Mutating a nanobody against a Chloroflexota SH3 domain-containing protein

The starting design was a 126-residue nanobody (VHH) that the model could not place with confidence on its target, an SH3 domain-containing protein from Chloroflexota. All structures and binding changes described here were computed, and none was observed in an experiment.

Target sequence: MHYRVVADHVRSHDNTICFERGESIRVEQPDARYPGWWWCTDRRGRSGRVHESYFEEEDYRFVAREDYDARELTVCAGEVVEALDVRGDWALCRNSARETGWVPLAKLAPVASC

Starting nanobody: QVQLQESGGGLVQAGGSLTLSCAVSGLISSNAPLGWFRQAPGKEREFVAAIWLASGYTYYTDSVKGRFTISRDNAKNTVFLQMNSLKPEDTAVYYCAAFGRLVLERNLNPAGVDYWGQGTQVTVSS

Folding the sequences together gives this model.
């Protein structure tokens, strides 16, 4: 699915959380703005937003269900990006330089087909 | 040890409003939700609303969205449920509930609650 960027998005964090399937993560608190997203910390102390579909509770611990990288993609209005996945109100996007990262859906509009 | 004390229940006419209070004593993890459940006669206890104290994030069951507001008094460890535009189907015993740990929105089930209050009756007449 392709989207046009309708408002600039600047990556808000560097050195953000990433993990592999099966890793334990610490879930700190829900994100107040984006339902279904949680602020989490990996075993190396990196923090970031993680959608709840990427982890599950197991014996009072939270364990990654999938590999994940919280990196956001910086994009400019007018740019066209490919959405690789959508979770909650964010899309994992790829730009023309084949860089990938998360962008809020509120900053994206579907490309009109004809 | 966490103890929960509800107050504010009563009889109210449909379309009316009521505020429930829950006084919380004991240690509560700031990333664990506090909230309200209710049980109508002959039905199972069901989730109503929750607040995660650290973030201030709130979550509601669909049937009460826009009518009920959960809030807190951070100075006194008190959680409130403001109930507006009450309907007869809101009639139930309302329970304050505390999870002793972080719980995700989709896991706000009675079985996961670690501490219950005694309950307060809310009756909405038509």
């Amino acid at each position: 699915m392709h989207y046009r960027v309708v408002a600039d998005h600047v990556r808000s964090h560097d050195n953000t959380i990433c993990f592999e399937r099966g890793e334990s993560i610490r879930v700190e608190q829900p994100d107040a703005r984006y339902p279904g997203w949680w602020w989490c910390t990996d075993r190396r102390g990196r923090s970031g937003r993680v959608h709840e579909s990427y982890f599950e509770e197991e014996d009072y611990r939270f364990v990654a269900r999938e590999d994940y990288d919280a990196r956001e993609l910086t994009v400019c209005a007018g740019e066209v990006v490919e959405a690789l996945d959508v979770r909650g109100d964010w899309a994992l996007c790829r730009n023309s330089a084949r860089e990938t990262g998360w962008v809020p859906l509120a900053k994206l509009a579907p490309v009109a087909s004809c | 040890q966490v103890q929960l004390q509800e107050s504010g229940g009563g009889l109210v006419q449909a379309g009316g409003s009521l505020t429930l209070s829950c006084a919380v004593s004991g240690l509560i993890s700031s990333n664990a939700p506090l909230g309200w459940f209710r049980q109508a006669p002959g039905k199972e206890r069901e989730f109503v609303a929750a607040i995660w104290l650290a973030s201030g994030y709130t979550y509601y069951t669909d049937s009460v969205k826009g009518r009920f507001t959960i809030s807190r008094d951070n100075a006194k460890n008190t959680v409130f449920l403001q109930m507006n535009s009450l309907k007869p189907e809101d009639t139930a015993v309302y329970y304050c509930a505390a999870f002793g740990r972080l719980v995700l929105e989709r896991n706000l089930n009675p079985a996961g609650v670690d501490y219950w209050g005694q309950g307060t009756q809310v009756t909405v007449s038509s």

Residues are numbered sequentially along each chain, without an antibody numbering scheme. Each variant was made from the working design, meaning the best one up to that point, and compared with it.

The first variant was L104I, in the binder's CDR3, where Leu104 had no contacts that could be reliably assigned. It was predicted to bind more weakly than the starting design. Its position on the target also remained uncertain, so there was no structural explanation to offer.

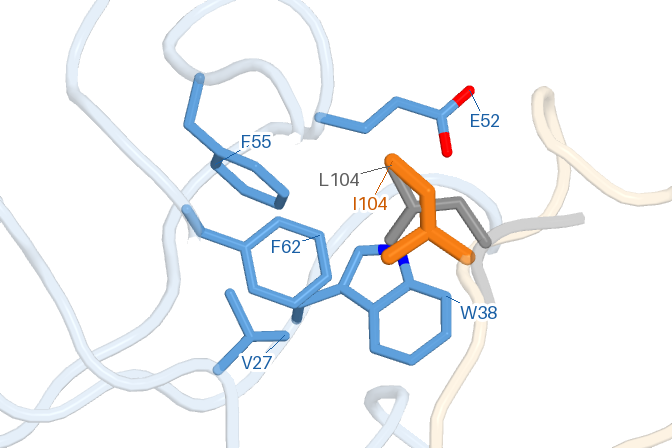
L104I near target Val27, Trp38, Glu52, Phe55 and Phe62, with the old side chain gray, the new one orange and target residues blue. The close-ups each come from a single predicted structure, whose polar contacts are dashed; only those that persist from model to model count as bonds in the text.

L104S replaced the same leucine, its partners still unknown, with a small polar residue. In the model, this variant seemed to bind less strongly than the starting design. No dependable pose emerged, though the loss of nonpolar surface may have mattered.

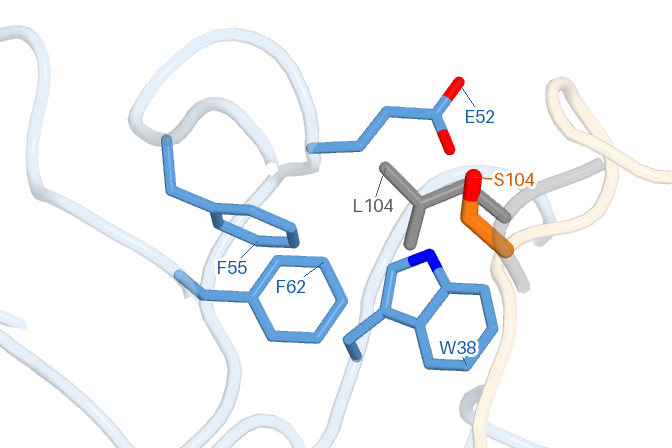
L104S with target Trp38, Glu52, Phe55 and Phe62.

E105L changed the next CDR3 residue, a glutamate likewise without assignable contacts. According to the model, it increased binding, and the variant became the working design. The nanobody now had a credible pose, with Leu105 resting on the target's loop residues Pro35 and Gly36 and its backbone hydrogen bonded to target Glu52. Leucine probably suited that uncharged surface, and the swap also removed a negative charge near an acidic residue.

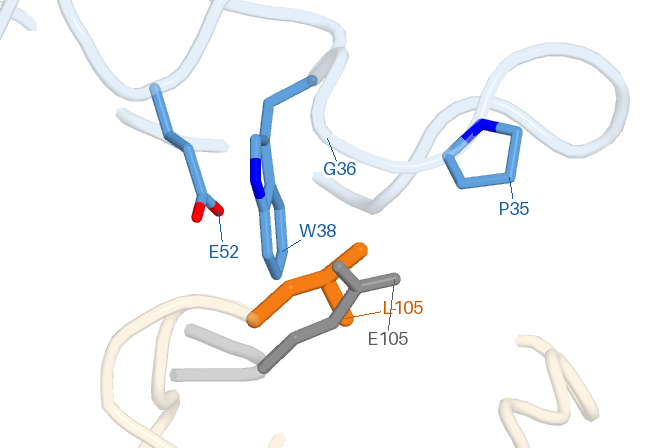
E105L with target Pro35, Gly36, Trp38 and Glu52.

In CDR2, S55R replaced a serine that only grazed target Gln29 and Pro30. Relative to the working design, predicted binding deteriorated sharply. The pose became uncertain, perhaps because a long, charged side chain was hard to accommodate beside the proline.

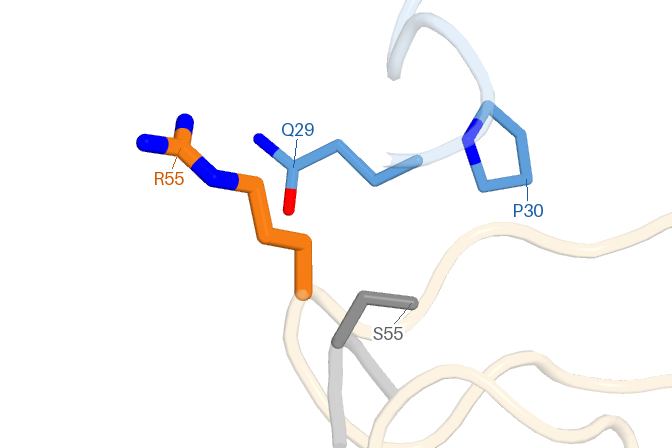
S55R with target Gln29 and Pro30.

R101L removed a CDR3 arginine that formed a salt bridge with target Glu57. Modelled binding after this mutation was far weaker, and the nanobody could no longer be placed reliably. Leucine cannot pair with a carboxylate, which suggested that the salt bridge helped anchor the loop.

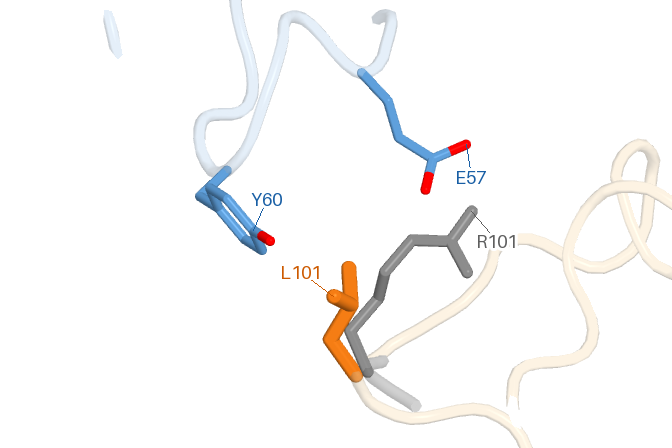
R101L with target Glu57 and Tyr60.

L104Y enlarged binder Leu104, which in the working design sat against target Trp38, Glu52, Phe55 and Phe62. This variant was predicted to bind much more weakly. It had no trustworthy pose, and I suspect that the largely aromatic site lacked room for another ring.

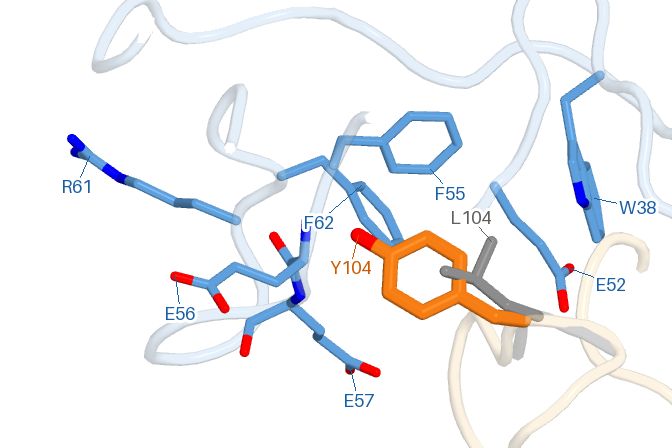
L104Y laid onto the earlier design's pose, with target Trp38, Glu52, Phe55, Glu56, Glu57, Arg61 and Phe62.

S55N put an amide in place of the binder serine that brushed target Gln29 and Pro30. The variant appeared, by computation, to bind less strongly than the working design. Its placement was unresolved, and the larger polar group may have found no partner to compensate for shedding water.

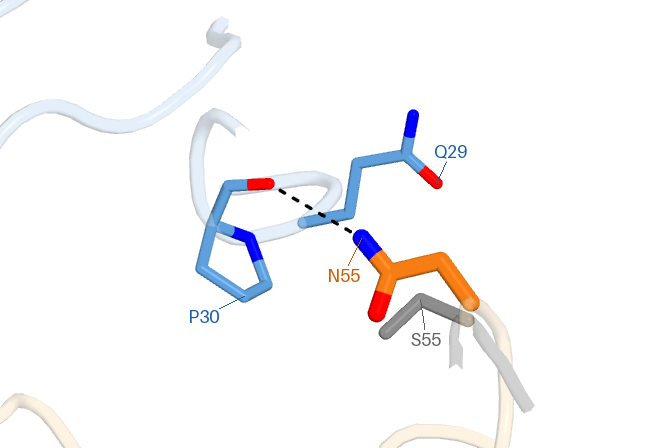
S55N with target Gln29 and Pro30.

L104M offered a flexible, unbranched side chain to the site that leucine occupied among target Trp38, Glu52, Phe55 and Phe62. According to the model, it decreased binding and left the pose in doubt. Since methionine is also nonpolar, the site probably depended on shape as well as hydrophobicity.

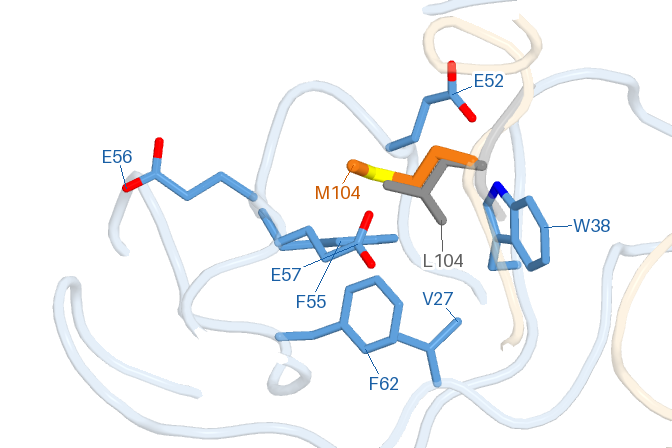
L104M with target Val27, Trp38, Glu52, Phe55, Glu56, Glu57 and Phe62.

L105M made the same substitution at the binder leucine that lay on target Pro35 and Gly36 and reached Glu52 through its backbone. Against the working design, predicted binding fell, and no clear pose remained. Methionine could in principle make the same backbone hydrogen bond, so leucine's more compact, branched shape was the likelier difference.

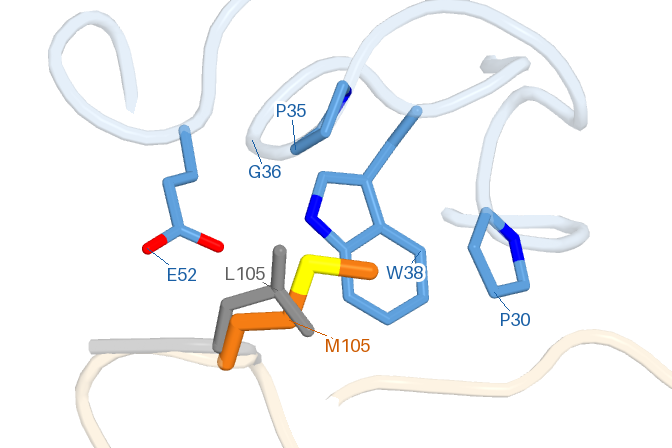
L105M with target Pro30, Pro35, Gly36, Trp38 and Glu52.

R101N exchanged the arginine paired with target Glu57 for a short, neutral, polar residue. Computed binding dropped steeply, and the complex lost its defined arrangement. Polarity alone seemed insufficient, as asparagine has neither the charge nor the reach of arginine.

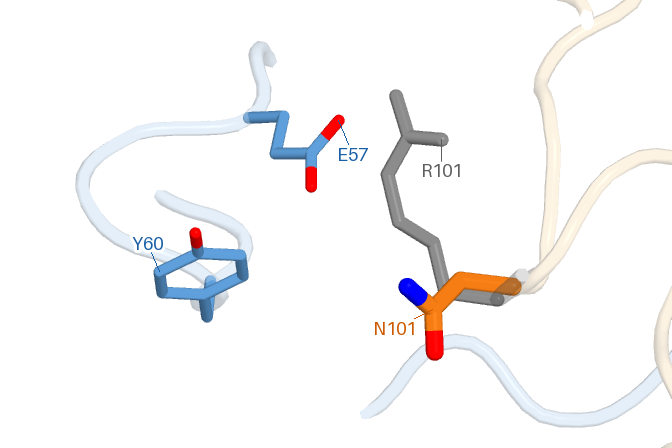
R101N with target Glu57 and Tyr60.

S55D introduced a negative charge at the binder serine lying just within reach of target Gln29 and Pro30. This variant was predicted to bind more weakly than the working design and could not be positioned with confidence. A carboxylate may have been unwelcome near a stretch of the target that includes Glu28 and Asp31.

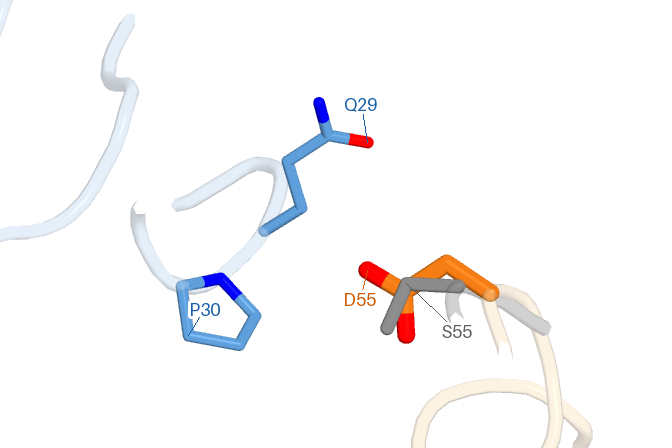
S55D with target Gln29 and Pro30.

L102E changed a CDR3 leucine that nestled against Val27, Trp38 and Phe62 on the target's strands. In the model, the variant seemed to bind far less strongly, with no settled pose. Pressing a charge onto those nonpolar side chains would be costly, and that was the most plausible cause.

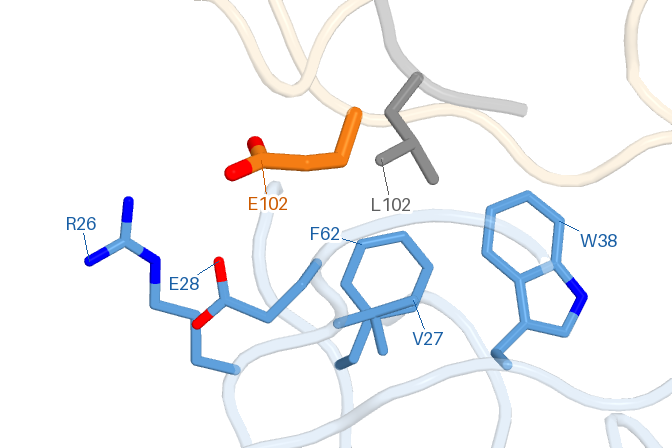
L102E with target Arg26, Val27, Glu28, Trp38 and Phe62.

R101G stripped away the side chain that made the salt bridge to target Glu57. According to the model, this greatly decreased binding, and the pose was again unreliable. The missing ion pair probably accounted for much of it, although glycine may also have loosened CDR3.

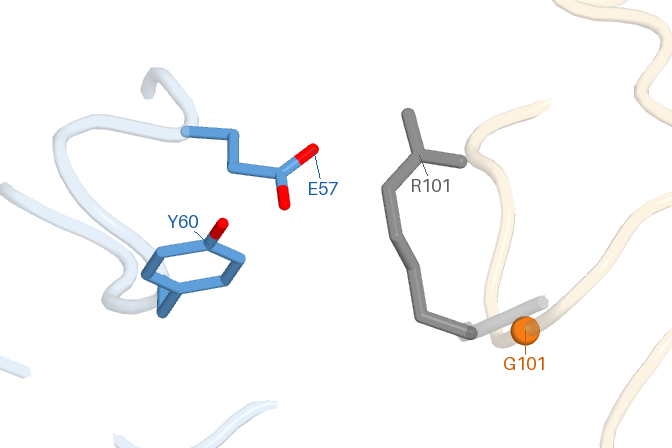
R101G with target Glu57 and Tyr60.

Y57Q altered a CDR2 tyrosine that lay across target Pro30, Asp31 and Ala32. Relative to the working design, predicted binding was about unchanged, and the tyrosine was retained. The binder's Gln57 kept the contacts with Pro30 and Ala32 and traded Asp31 for Pro35, so a ring was apparently not essential here.

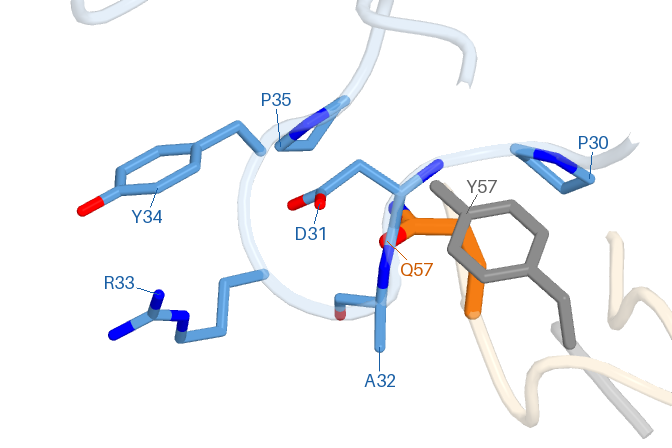
Y57Q with target Pro30, Asp31, Ala32, Arg33, Tyr34 and Pro35.

Y57W gave that same tyrosine position, over target Pro30, Asp31 and Ala32, a larger ring system. Modelled binding deteriorated markedly, and the nanobody's placement became uncertain. Given that glutamine was tolerated, the bulk of the indole was the likely problem.

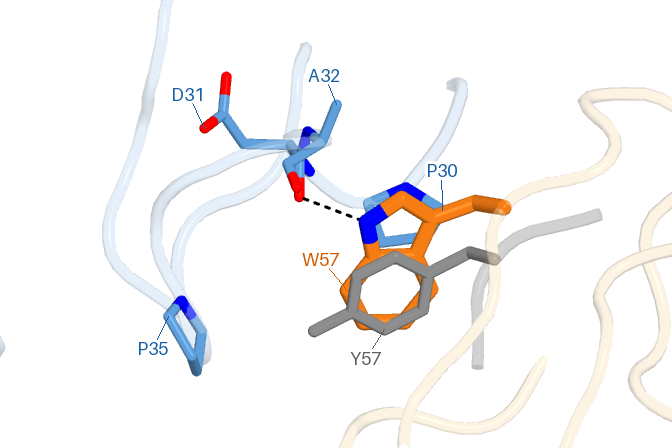
Y57W with target Pro30, Asp31, Ala32 and Pro35.

L104I was then made in the design carrying E105L, where Leu104 touched target Trp38, Glu52, Phe55 and Phe62. This variant was predicted to bind more strongly and became the working design. Ile104 met the same residues, but binder Leu105 gained a contact with target Trp38, while binder Tyr59 lost one with target Pro35. Isoleucine's branching close to the backbone may have adjusted how the loop sat. The same mutation had been unfavorable beside the binder's original Glu105, so its predicted benefit depended on its neighbor.

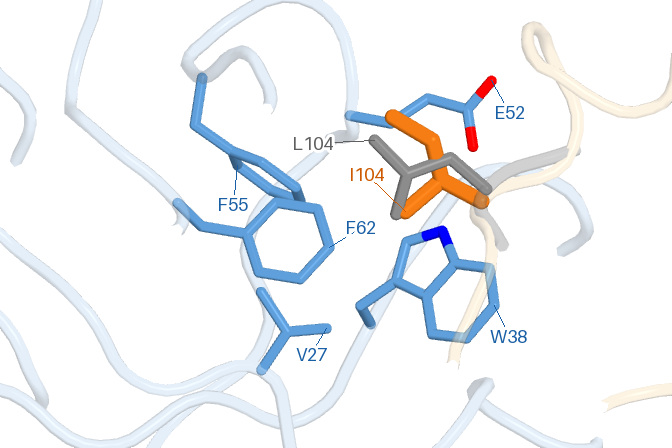
L104I with target Val27, Trp38, Glu52, Phe55 and Phe62.

S55F placed an aromatic ring at the CDR2 serine, which by now only skimmed target Pro30. It seemed from the model that this variant bound more strongly, and it became the working design. The binder's new Phe55 packed against target Gln29 and Pro30, although binder Trp52 lost its own contact with that proline. A flat, nonpolar ring probably covered this surface better than serine or the polar and charged replacements tried on the earlier design.

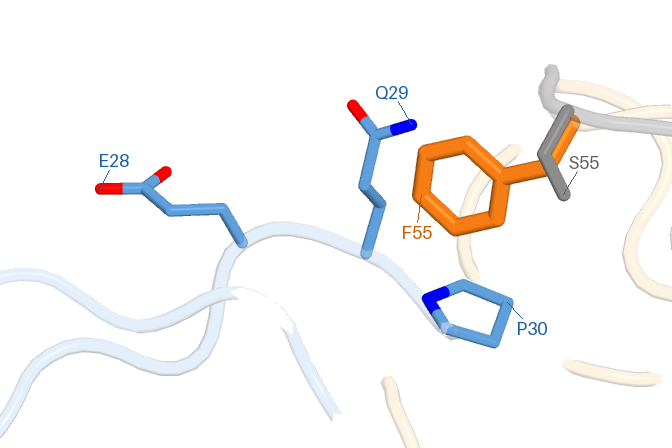
S55F with target Glu28, Gln29 and Pro30.

L102Y substituted the CDR3 leucine that was now lodged against target Val27 and Trp38. According to the model, it decreased binding substantially. Tyr102 still touched both residues, so the contacts did not explain the loss. Extra bulk or a poorly placed hydroxyl may have been responsible.

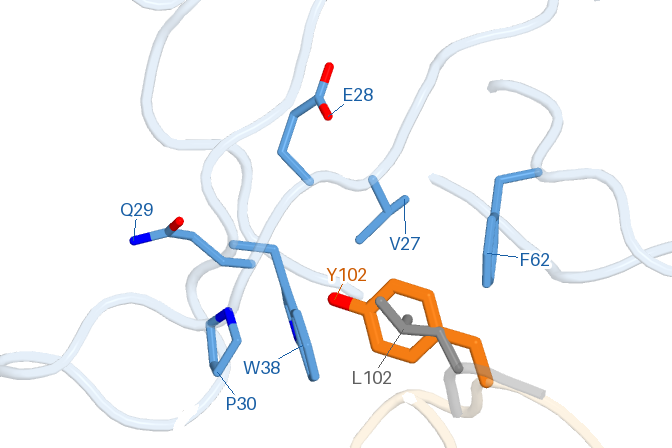
L102Y with target Val27, Glu28, Gln29, Pro30, Trp38 and Phe62.

R101P replaced the binder arginine, which now packed against target Glu57 and Tyr60 while keeping its salt bridge to the glutamate. Compared with the working design, predicted binding was far weaker, and no convincing pose was found. Like the other replacements here, proline removed the positive charge, and it may also have constrained the backbone.

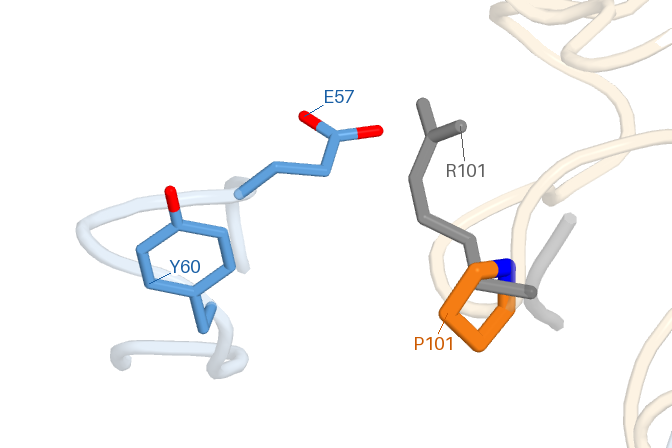
R101P with target Glu57 and Tyr60.

The best design overall was therefore L104I+E105L+S55F. It was predicted to bind far better than the starting nanobody, although confidence in its interface was only moderate.

Final nanobody: QVQLQESGGGLVQAGGSLTLSCAVSGLISSNAPLGWFRQAPGKEREFVAAIWLAFGYTYYTDSVKGRFTISRDNAKNTVFLQMNSLKPEDTAVYYCAAFGRLVILRNLNPAGVDYWGQGTQVTVSS

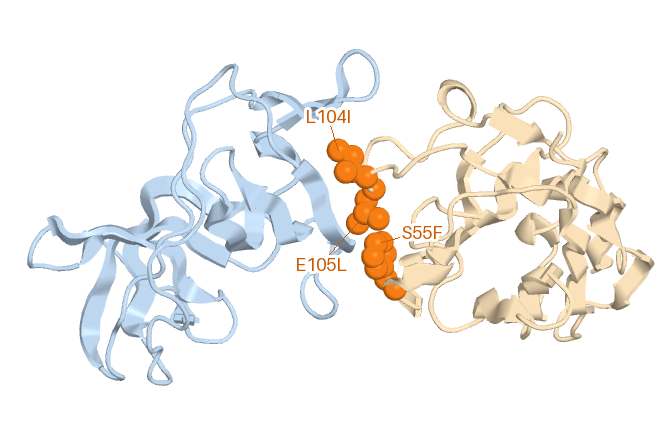
The final complex, with the target pale blue, the binder pale orange and the side chains that differ from the start as orange spheres.

For this target, the predictions favored a CDR3 that laid branched aliphatic side chains around target Trp38. These were Leu102 toward target Val27, Ile104 against target Glu52, Phe55 and Phe62, and Leu105 toward target Pro35. Beside them, binder Arg101 supplied a positive charge for target Glu57, and every replacement tried there was strongly disfavored. The backbones of binder Leu105 and Arg106 hydrogen bonded to target Glu52, and Arg106 also bonded to the backbone of target Glu52 and Phe55. That arginine lay close to the like-charged target Arg65, but it was never varied.

In CDR2, the predictions favored phenylalanine at binder position 55, over target Gln29 and Pro30, and accepted tyrosine or glutamine at 57. Binder Trp52, also untested, added packing on target Trp38. The binder substitutions to avoid were glutamate at 102 or 105, tyrosine at 102 or 104, methionine at 104 or 105, serine at 104, tryptophan at 57, and arginine, asparagine or aspartate at 55. Isoleucine at 104 was favored only once leucine occupied 105.